An asparagine on a loop of the target, a DUF4251 domain-containing protein from Flavihumibacter petaseus, lies against both framework and CDR3 side chains of the starting nanobody. The rest of the site consists largely of neighbouring loop residues and polar side chains on strands. All structures and outcomes here are computed, and none has been tested experimentally.

Target: MAALLLYLGSACGTPKEGSSEAAAANIVALVDSQTYQFTATQMNPQGGRSRILNTLYFVRVDKDKLSVDLPYVGRAYNASIGTSDSPLRFETNTFEQSVKEAKNGGREITIKPSGQNTDVRELFLTIFSNGAGTLNVTSNNRQSISFSGNVSSLPQKK

Starting nanobody: QVQLVESGGGSVQAGGSLRLSCVASGDISSVYLVGWFRQAPGKEREGVAALVVSPGPPYYADSVKGRFTVSLDNAKNTVYLQMNSLKPEDTALYYCAAFYLTEYYYTTGPTNNYWGQGTQVTVSA

The predicted pose of the binder on its target:
């Protein structure tokens, strides 16, 4: 069987966890190759209620390109630029990334964007081998915020 | 395109249970996430429960954790919301929603979302 089947593993699967192990190996490979997207499904602000998100929000790593579009709720430390509701949205080709293998076969990823286009200091992404993940966003001028979601391959153009 | 049809709403006394169903039809092969949202009078729509169709655990609003369960029956293309220990605060119009992941110039947009018409849940004291 060709390399194409390595992405998906066996076509046999139910909603039960057993079939997700082949998909989980594919997720780790995507992270290691820096061609992945974290899609946020739940926003977890400090001091506020978590919210299930109703539109597409993401962190996308495509080799040397970082794209971020995330909502924000929280406190700004200096309100002249940081309203509590301004999104965490930017793109850059200048960022540092380090990847650390976690004990359970997942990944811990630290992304530090640079340049003038962002208040974001650090994106810390914990990805489990089953594709689930947690993202913590640390900013210079606003409270940290976290997200729960899932990692996938990069979306395909139509 | 996707059509979503909800059913199972109704009136129930506090402490009771209801099960909502959402039947999906159309081009559903690319649906990434399905979920239940609700809107009470005078309030913004809020997410109640969501399930990633591929890997991952379900997501629940804090106010419903331990009482509501979202599930998917792939054979019937149906998403369920089992609601137990209902409270008057759960009274709302409940919507089923389906979300696609499409990349088009790294933007978000409403074209990623499909919504049903909603089903009313009323919980009396």
């Amino acid at each position: 069987m060709a390399a194409l089947l390595l992405y998906l593993g066996s076509a046999c699967g139910t909603p039960k966890e057993g079939s997700s192990e082949a998909a989980a190996a594919n997720i780790v490979a995507l992270v290691d190759s820096q061609t992945y997207q974290f899609t946020a499904t739940q926003m977890n602000p400090q001091g506020g209620r978590s919210r299930i998100l109703n539109t597409l929000y993401f962190v996308r790593v495509d080799k040397d390109k970082l794209s971020v579009d995330l909502p924000y709720v929280g406190r700004a430390y200096n309100a002249s630029i940081g309203t509590s509701d301004s999104p965490l949205r930017f793109e850059t080709n200048t960022f540092e990334q380090s990847v650390k293998e976690a004990k359970n076969g997942g990944r811990e990823i630290t992304i530090k964007p640079s340049g003038q286009n962002t208040d974001v200091r650090e994106l810390f992404l914990t990805i489990f081998s089953n594709g689930a993940g947690t993202l913590n966003v640390t900013s210079n001028n606003r409270q940290s915020i976290s997200f729960s979601g899932n990692v996938s391959s990069l979306p395909q153009k139509k | 395109q996707v059509q979503l049809v909800e059913s199972g709403g109704g009136s129930v006394q506090a402490g009771g249970s209801l099960r909502l169903s959402c039947v999906a039809s159309g081009d559903i092969s690319s649906v990434y996430l399905v979920g239940w949202f609700r809107q009470a009078p005078g309030k913004e729509r809020e997410g109640v429960a969501a399930l990633v169709v591929s890997p991952g655990p379900p997501y629940y609003a804090d106010s419903v954790k331990g009482r509501f369960t979202v599930s998917l029956d792939n054979a019937k293309n149906t998403v369920y919301l089992q609601m137990n220990s209902l409270k008057p605060e759960d009274t709302a119009l409940y919507y089923c929603a389906a979300f696609y992941l499409t990349e088009y110039y790294y933007t978000t947009g409403p074209t990623n979302n499909y919504w049903g018409q909603g089903t009313q849940v009323t919980v009396s004291a």

Numbering runs sequentially along each chain and follows no antibody scheme. Each round is compared with the reference, the best design up to that point. Replaced residues always belong to the binder.

## Round 1: positions 32 and 56

With tryptophan in place of Tyr32 and histidine in place of Gly56, one would expect weaker binding than from the starting design. In CDR1, Tyr32 rests on the target's Thr39, while Gly56 in CDR2 grazes its Asn130 and Asn150. The variant has no reliable pose. Either larger side chain may crowd the interface.

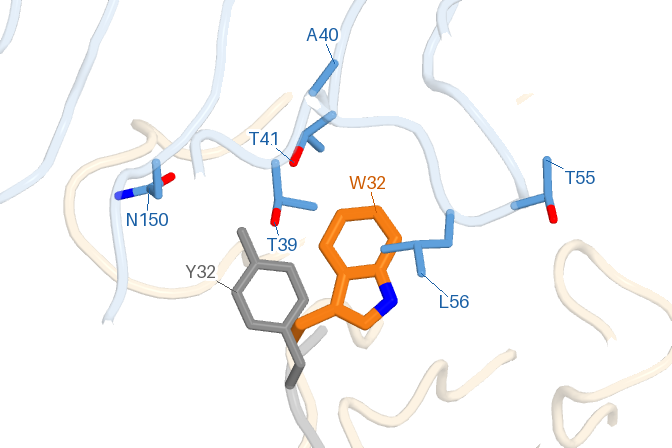
Tryptophan (orange) in place of Tyr32 (gray), overlaid on the reference pose, with target residues including Thr39 and Thr41 in blue. These views use one predicted model apiece and draw its polar contacts as dashes; the text goes by what most predictions agree on, which may be fewer bonds.

## Round 2: positions 99, 106 and 109

CDR3 receives methionine in place of Phe99, aspartate in place of Tyr106 and arginine in place of Gly109. What follows for predicted binding is a large enhancement. The pose shifts, and Met99 lies against the target's Thr55 and Leu56, whereas phenylalanine lay against Asn54. Positions 106 and 109 make no lasting contact before or after, and the gain cannot be assigned to one replacement. All three are carried forward.

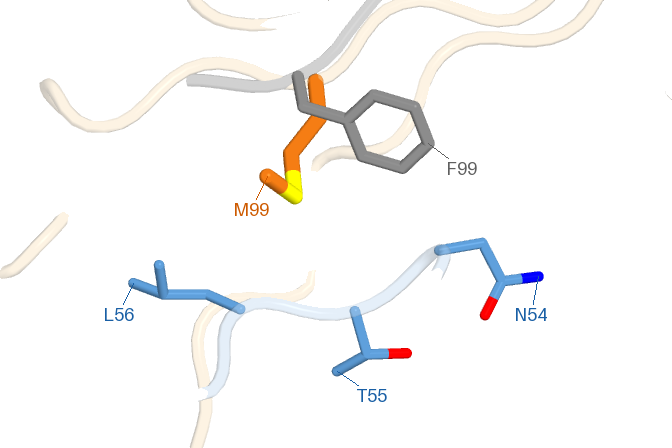
Methionine in place of Phe99, beside the target's Asn54, Thr55 and Leu56.

## Round 3: positions 56 and 59

Introducing aspartate in place of Gly56 and leucine in place of Tyr59 sharply lowers predicted affinity. Gly56 has no stable contact in the reference, but Tyr59, also in CDR2, spans the target's Thr41, Ile52 and Ser148. No dependable pose emerges. Leucine may cover this surface less well than a flat ring, although the added charge could also be responsible.

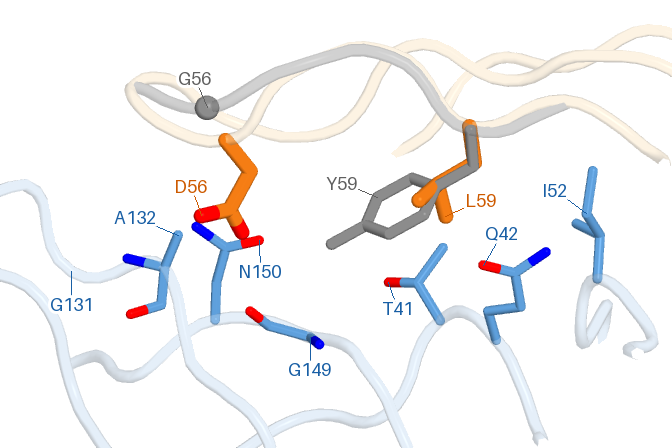
Leucine in place of Tyr59 and aspartate in place of Gly56, overlaid on the reference pose near the target's Thr41, Ile52 and Asn150.

## Round 4: position 57

One would expect asparagine in place of Pro57 to give much tighter binding. Proline makes no persistent contact, while asparagine brushes the target's Asn130, Ala132 and Asn150. The pose shifts: the binder's Met99 gains packing on Asn54 and its Leu101 on Thr39, though its Pro55 loses a backbone hydrogen bond to Asn150. Since the new side chain touches so lightly, freeing the CDR2 backbone from proline may be what helps. This variant becomes the reference.

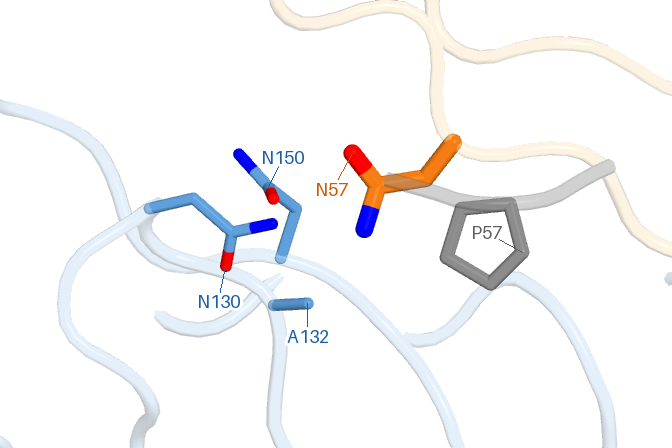
Asparagine in place of Pro57, beside the target's Asn130, Ala132 and Asn150.

## Round 5: positions 32, 97 and 105

The binder takes arginine in place of Tyr32, leucine in place of Ala97 and histidine in place of Tyr105. The predicted consequence is impaired binding. In a shifted pose, arginine gives up the tyrosine's packing on the target's Thr39. Leu97 in CDR3 presses on the target's Asn54, which alanine only skimmed, while Met99 loses that contact, perhaps through competition for space. Position 105 stays clear of the target.

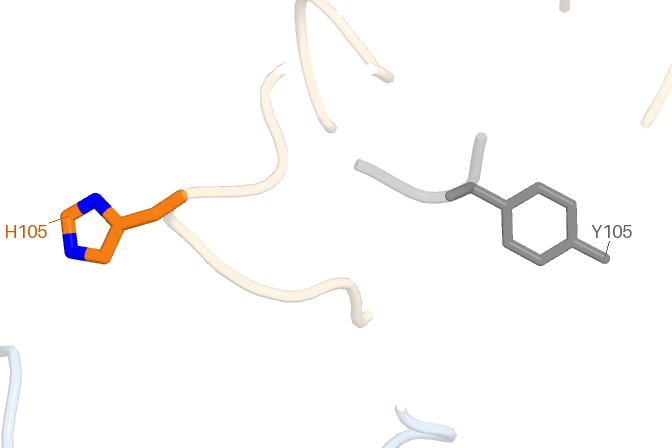
Histidine in place of Tyr105, with the earlier binder overlaid on the new pose and no target residue near enough to draw.

## Round 6: positions 32 and 101

Introducing leucine in place of Tyr32 and isoleucine in place of Leu101 greatly reduces computed affinity. Both original residues lean on the target's Thr39, and the variant cannot be placed with confidence. Shape may matter more here than hydrophobicity alone, since one replacement removes a ring and the other moves a branch toward the backbone.

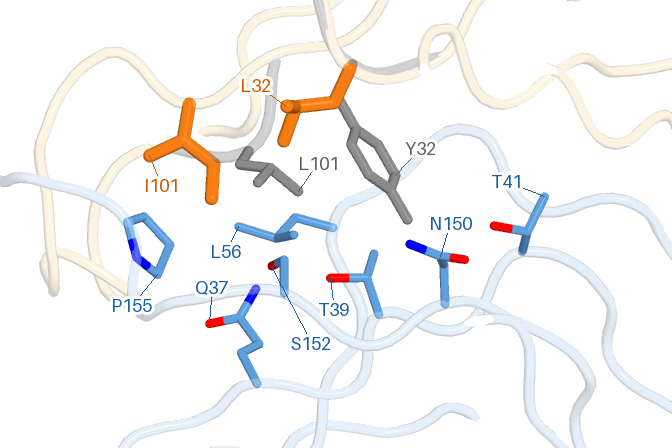
Isoleucine in place of Leu101 and leucine in place of Tyr32, overlaid on the reference pose around the target's Thr39, Thr41 and Leu56.

## Round 7: positions 55 and 113

With asparagine in place of Pro55 and lysine in place of Asn113, one would expect tighter binding. Proline hardly reaches the target's Asn130 and Asn150, whereas Asn55 hydrogen-bonds to the Asn130 backbone, which a proline side chain cannot do. In CDR3, Lys113 trades a hydrogen bond to the target's Asn54 backbone for packing on that residue and a hydrogen bond to Thr55, suiting a long chain with a polar tip. The binder's Tyr32 also gains a hydrogen bond to Thr41 and packing on Asn150. Both replacements are retained, their separate contributions unknown.

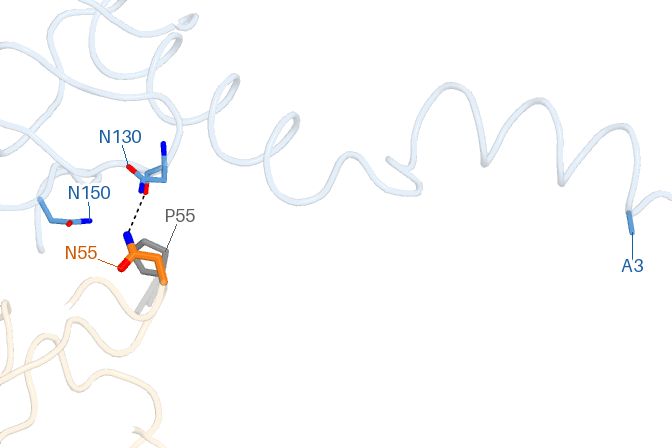
Asparagine in place of Pro55, near the target's Asn130 and Asn150.

## Round 8: positions 32, 105 and 112

The changes are arginine in place of Tyr32, phenylalanine in place of Tyr105 and glutamate in place of Asn112. What follows for modelled binding is severe impairment, with no trustworthy pose. In the reference, Tyr105 has no regular partner and Asn112 only grazes the target's Leu56. Losing the Tyr32 contacts with Thr39, Thr41 and Asn150 is therefore the likeliest cause.

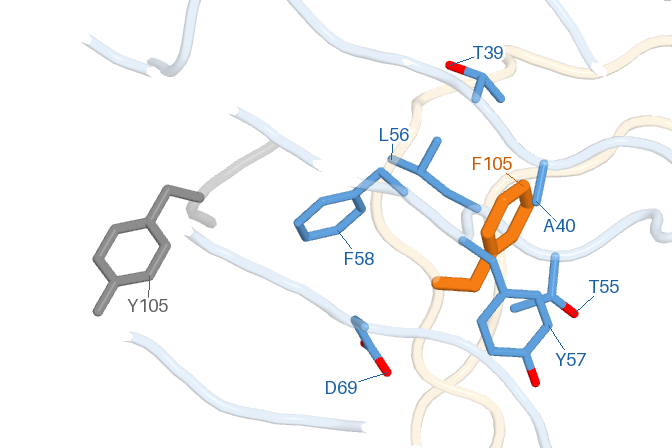
Phenylalanine in place of Tyr105, overlaid on the reference pose near the target's Leu56, Tyr57 and Phe58.

## Round 9: positions 33 and 59

Introducing tyrosine in place of Leu33 and glutamine in place of Tyr59 lowers predicted affinity steeply. Leu33 in CDR1 sits on the target's Thr41. Tyr59 covers Thr41, Gln42, Ile52, Ser148 and Gly149, and hydrogen-bonds to the Gly149 backbone. The variant finds no convincing pose. Glutamine is polar but lacks the broad ring, and a tyrosine at 33 may be too bulky.

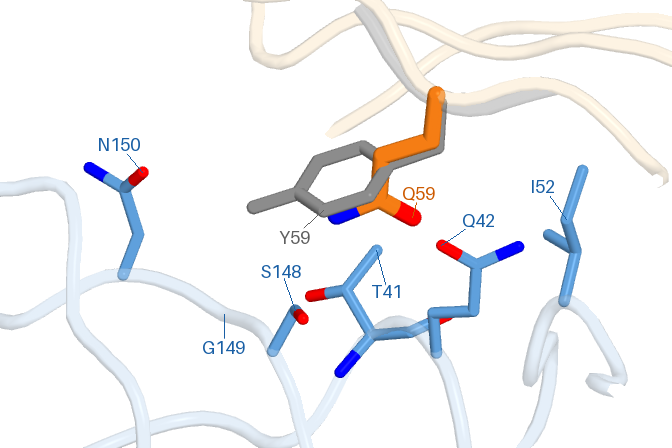
Glutamine in place of Tyr59, overlaid on the reference pose beside the target's Gln42, Ile52, Ser148 and Gly149.

## Round 10: positions 32 and 113

One would expect asparagine in place of Tyr32, together with leucine in place of Lys113, to bind far more weakly. The pose is again unresolved. Asparagine is probably too short to reproduce the tyrosine's contacts with the target's Thr39, Thr41 and Asn150, and leucine has no polar tip for Thr55.

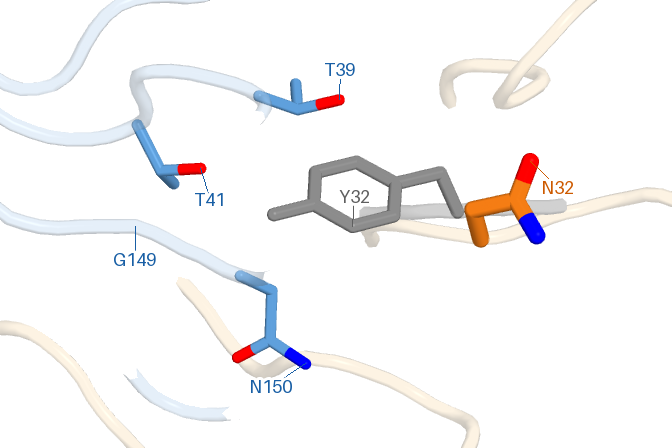
Asparagine in place of Tyr32, overlaid on the reference pose near the target's Thr39, Thr41 and Asn150.

## Round 11: position 105

The binder is changed only by histidine in place of Tyr105, with essentially no net effect on predicted binding. Neither ring engages the target consistently. This suggests that the loss in round 5 came from the other replacements. The reference is unchanged.

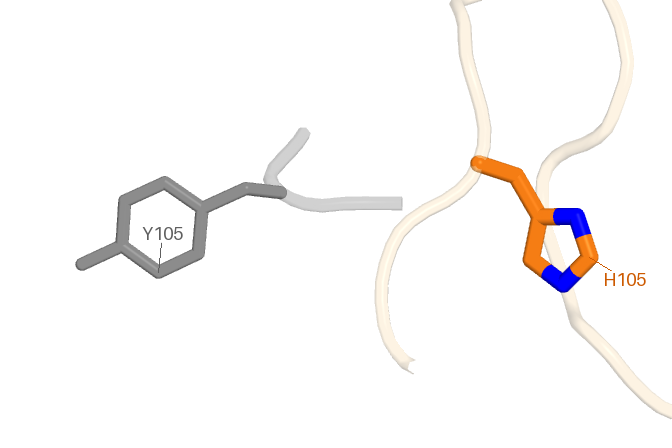
Histidine in place of Tyr105, with the earlier binder overlaid on the new pose and no target residue within drawing range.

## Round 12: position 102

Introducing glutamate in place of Thr102 keeps computed affinity about level. Threonine skims the target's Pro155 and Gln156, and glutamate skims only Pro155. The charge finds no salt bridge at this edge of CDR3, and is not retained.

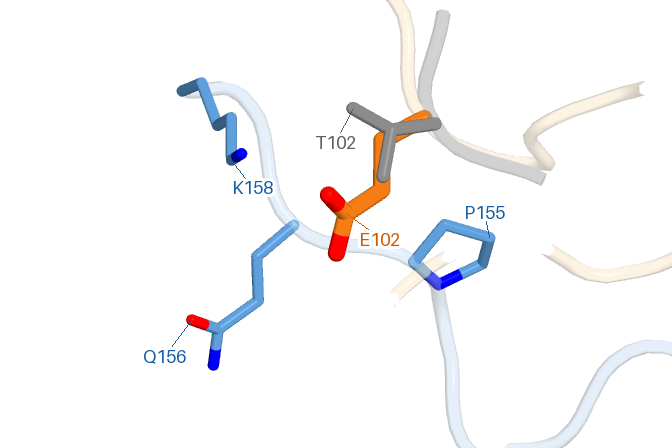
Glutamate in place of Thr102, near the target's Pro155, Gln156 and Lys158.

## Round 13: positions 33 and 99

With alanine in place of Leu33 and phenylalanine in place of Met99, one would expect much weaker binding. Alanine loses the contact with the target's Thr41, and Phe99 keeps Asn54 but exchanges Thr55 for Leu56. The pose shifts, separating the binder's Tyr59 from Ile52 and its Lys113 from Asn54 and Thr55. The binder's Asp62 gains a hydrogen bond to the Ser50 backbone, and its Arg109 a salt bridge to Asp69, though close to the like charge of the target's Arg89. These additions evidently do not compensate.

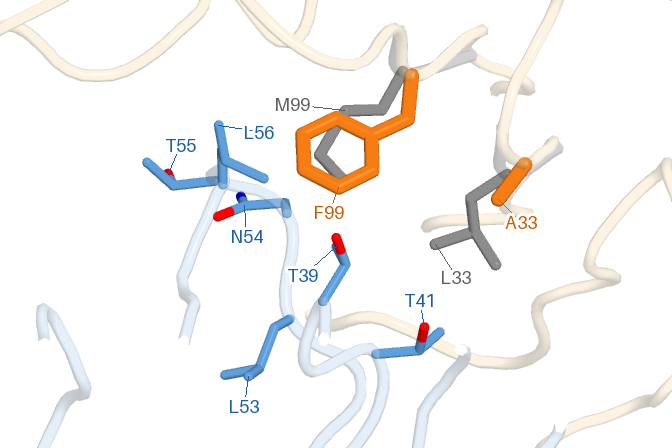
Phenylalanine in place of Met99 and alanine in place of Leu33, with the target's Thr41, Asn54 and Leu56.

## Round 14: position 99

The sole change is phenylalanine in place of Met99, and the predicted result is little net effect. The ring keeps the packing on the target's Asn54 but not Thr55. The binder's Ala50 gains contact with Ile52, while its Val52 leaves Asn150. This points to the loss of Leu33 in round 13, and cautions against crediting methionine alone in round 2. Met99 stays.

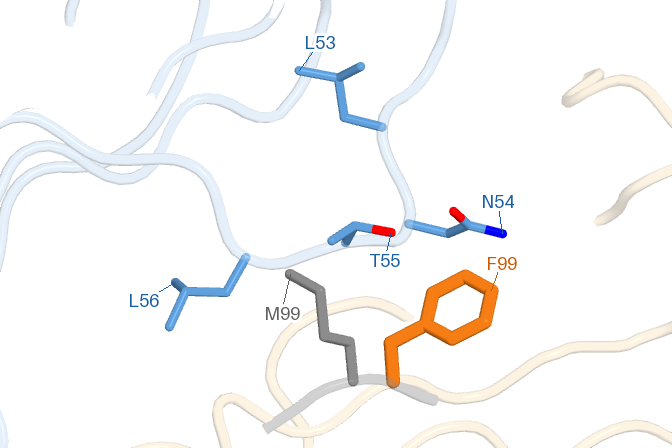
Phenylalanine in place of Met99, beside the target's Asn54 and Thr55.

## Round 15: positions 58, 102 and 103

Introducing alanine in place of Pro58, proline in place of Thr102 and lysine in place of Glu103 roughly preserves predicted affinity. Position 58 stays out of contact. Pro102 settles on the target's Leu56, and position 103 exchanges glancing contacts for a backbone-to-backbone hydrogen bond with Gln156. The binder's Tyr105 also bonds through its backbone to Gln156 and packs on Pro155, and its Ala50 meets Ile52. Leu101, however, leaves Thr39, perhaps offsetting these gains. None of the replacements is kept.

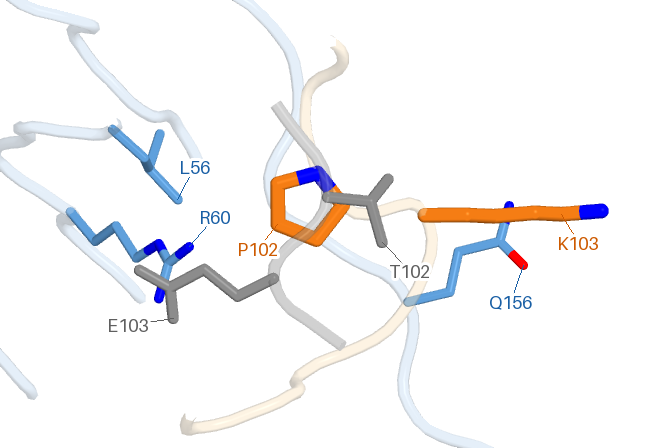
Lysine in place of Glu103 and proline in place of Thr102, with the earlier binder overlaid on the new pose near the target's Leu56, Arg60 and Gln156.

## What the target favors

The best design is that of round 7, carrying Asn55, Asn57, Met99, Asp106, Arg109 and Lys113. It is predicted to bind far better than the start, with a confidently modelled interface.

Final nanobody: QVQLVESGGGSVQAGGSLRLSCVASGDISSVYLVGWFRQAPGKEREGVAALVVSNGNPYYADSVKGRFTVSLDNAKNTVYLQMNSLKPEDTALYYCAAMYLTEYYDTTRPTNKYWGQGTQVTVSA

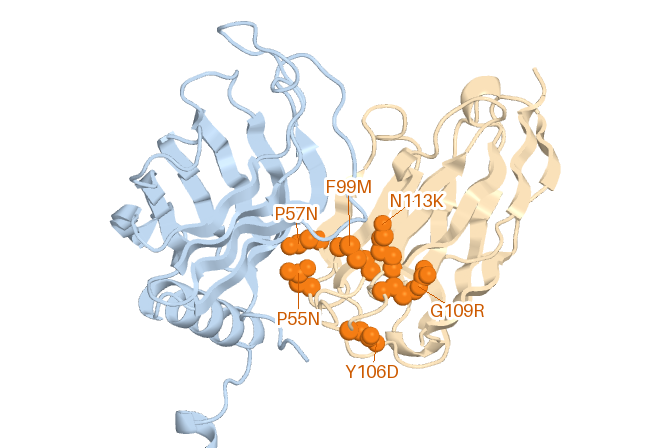
The final complex, with the target pale blue, the binder pale orange and side chains that differ from the start as orange spheres.

On the target's strands, the predictions favor tyrosines at binder positions 32 and 59, whose rings cover small polar residues while also hydrogen-bonding to Thr41 and the Gly149 backbone, respectively. Every variant lacking either fares worse, although each carries other replacements too. Leucines at 33 and 101 supply packing on Thr41 and Thr39. In CDR2, asparagines at 55 and 57 offer hydrogen bonds to the target's Asn130 backbone and Asn150. Around the target's Asn54 and Thr55, the models favor the framework's Phe37, methionine or phenylalanine at 99, and a long, polar-tipped lysine at 113.

The predictions argue against replacing the two tyrosines, shrinking Leu33 and, less certainly, enlarging Gly56. Positions 102, 103 and 105 appear tolerant, but added contacts with the target's Pro155 and Gln156 bring no net predicted gain.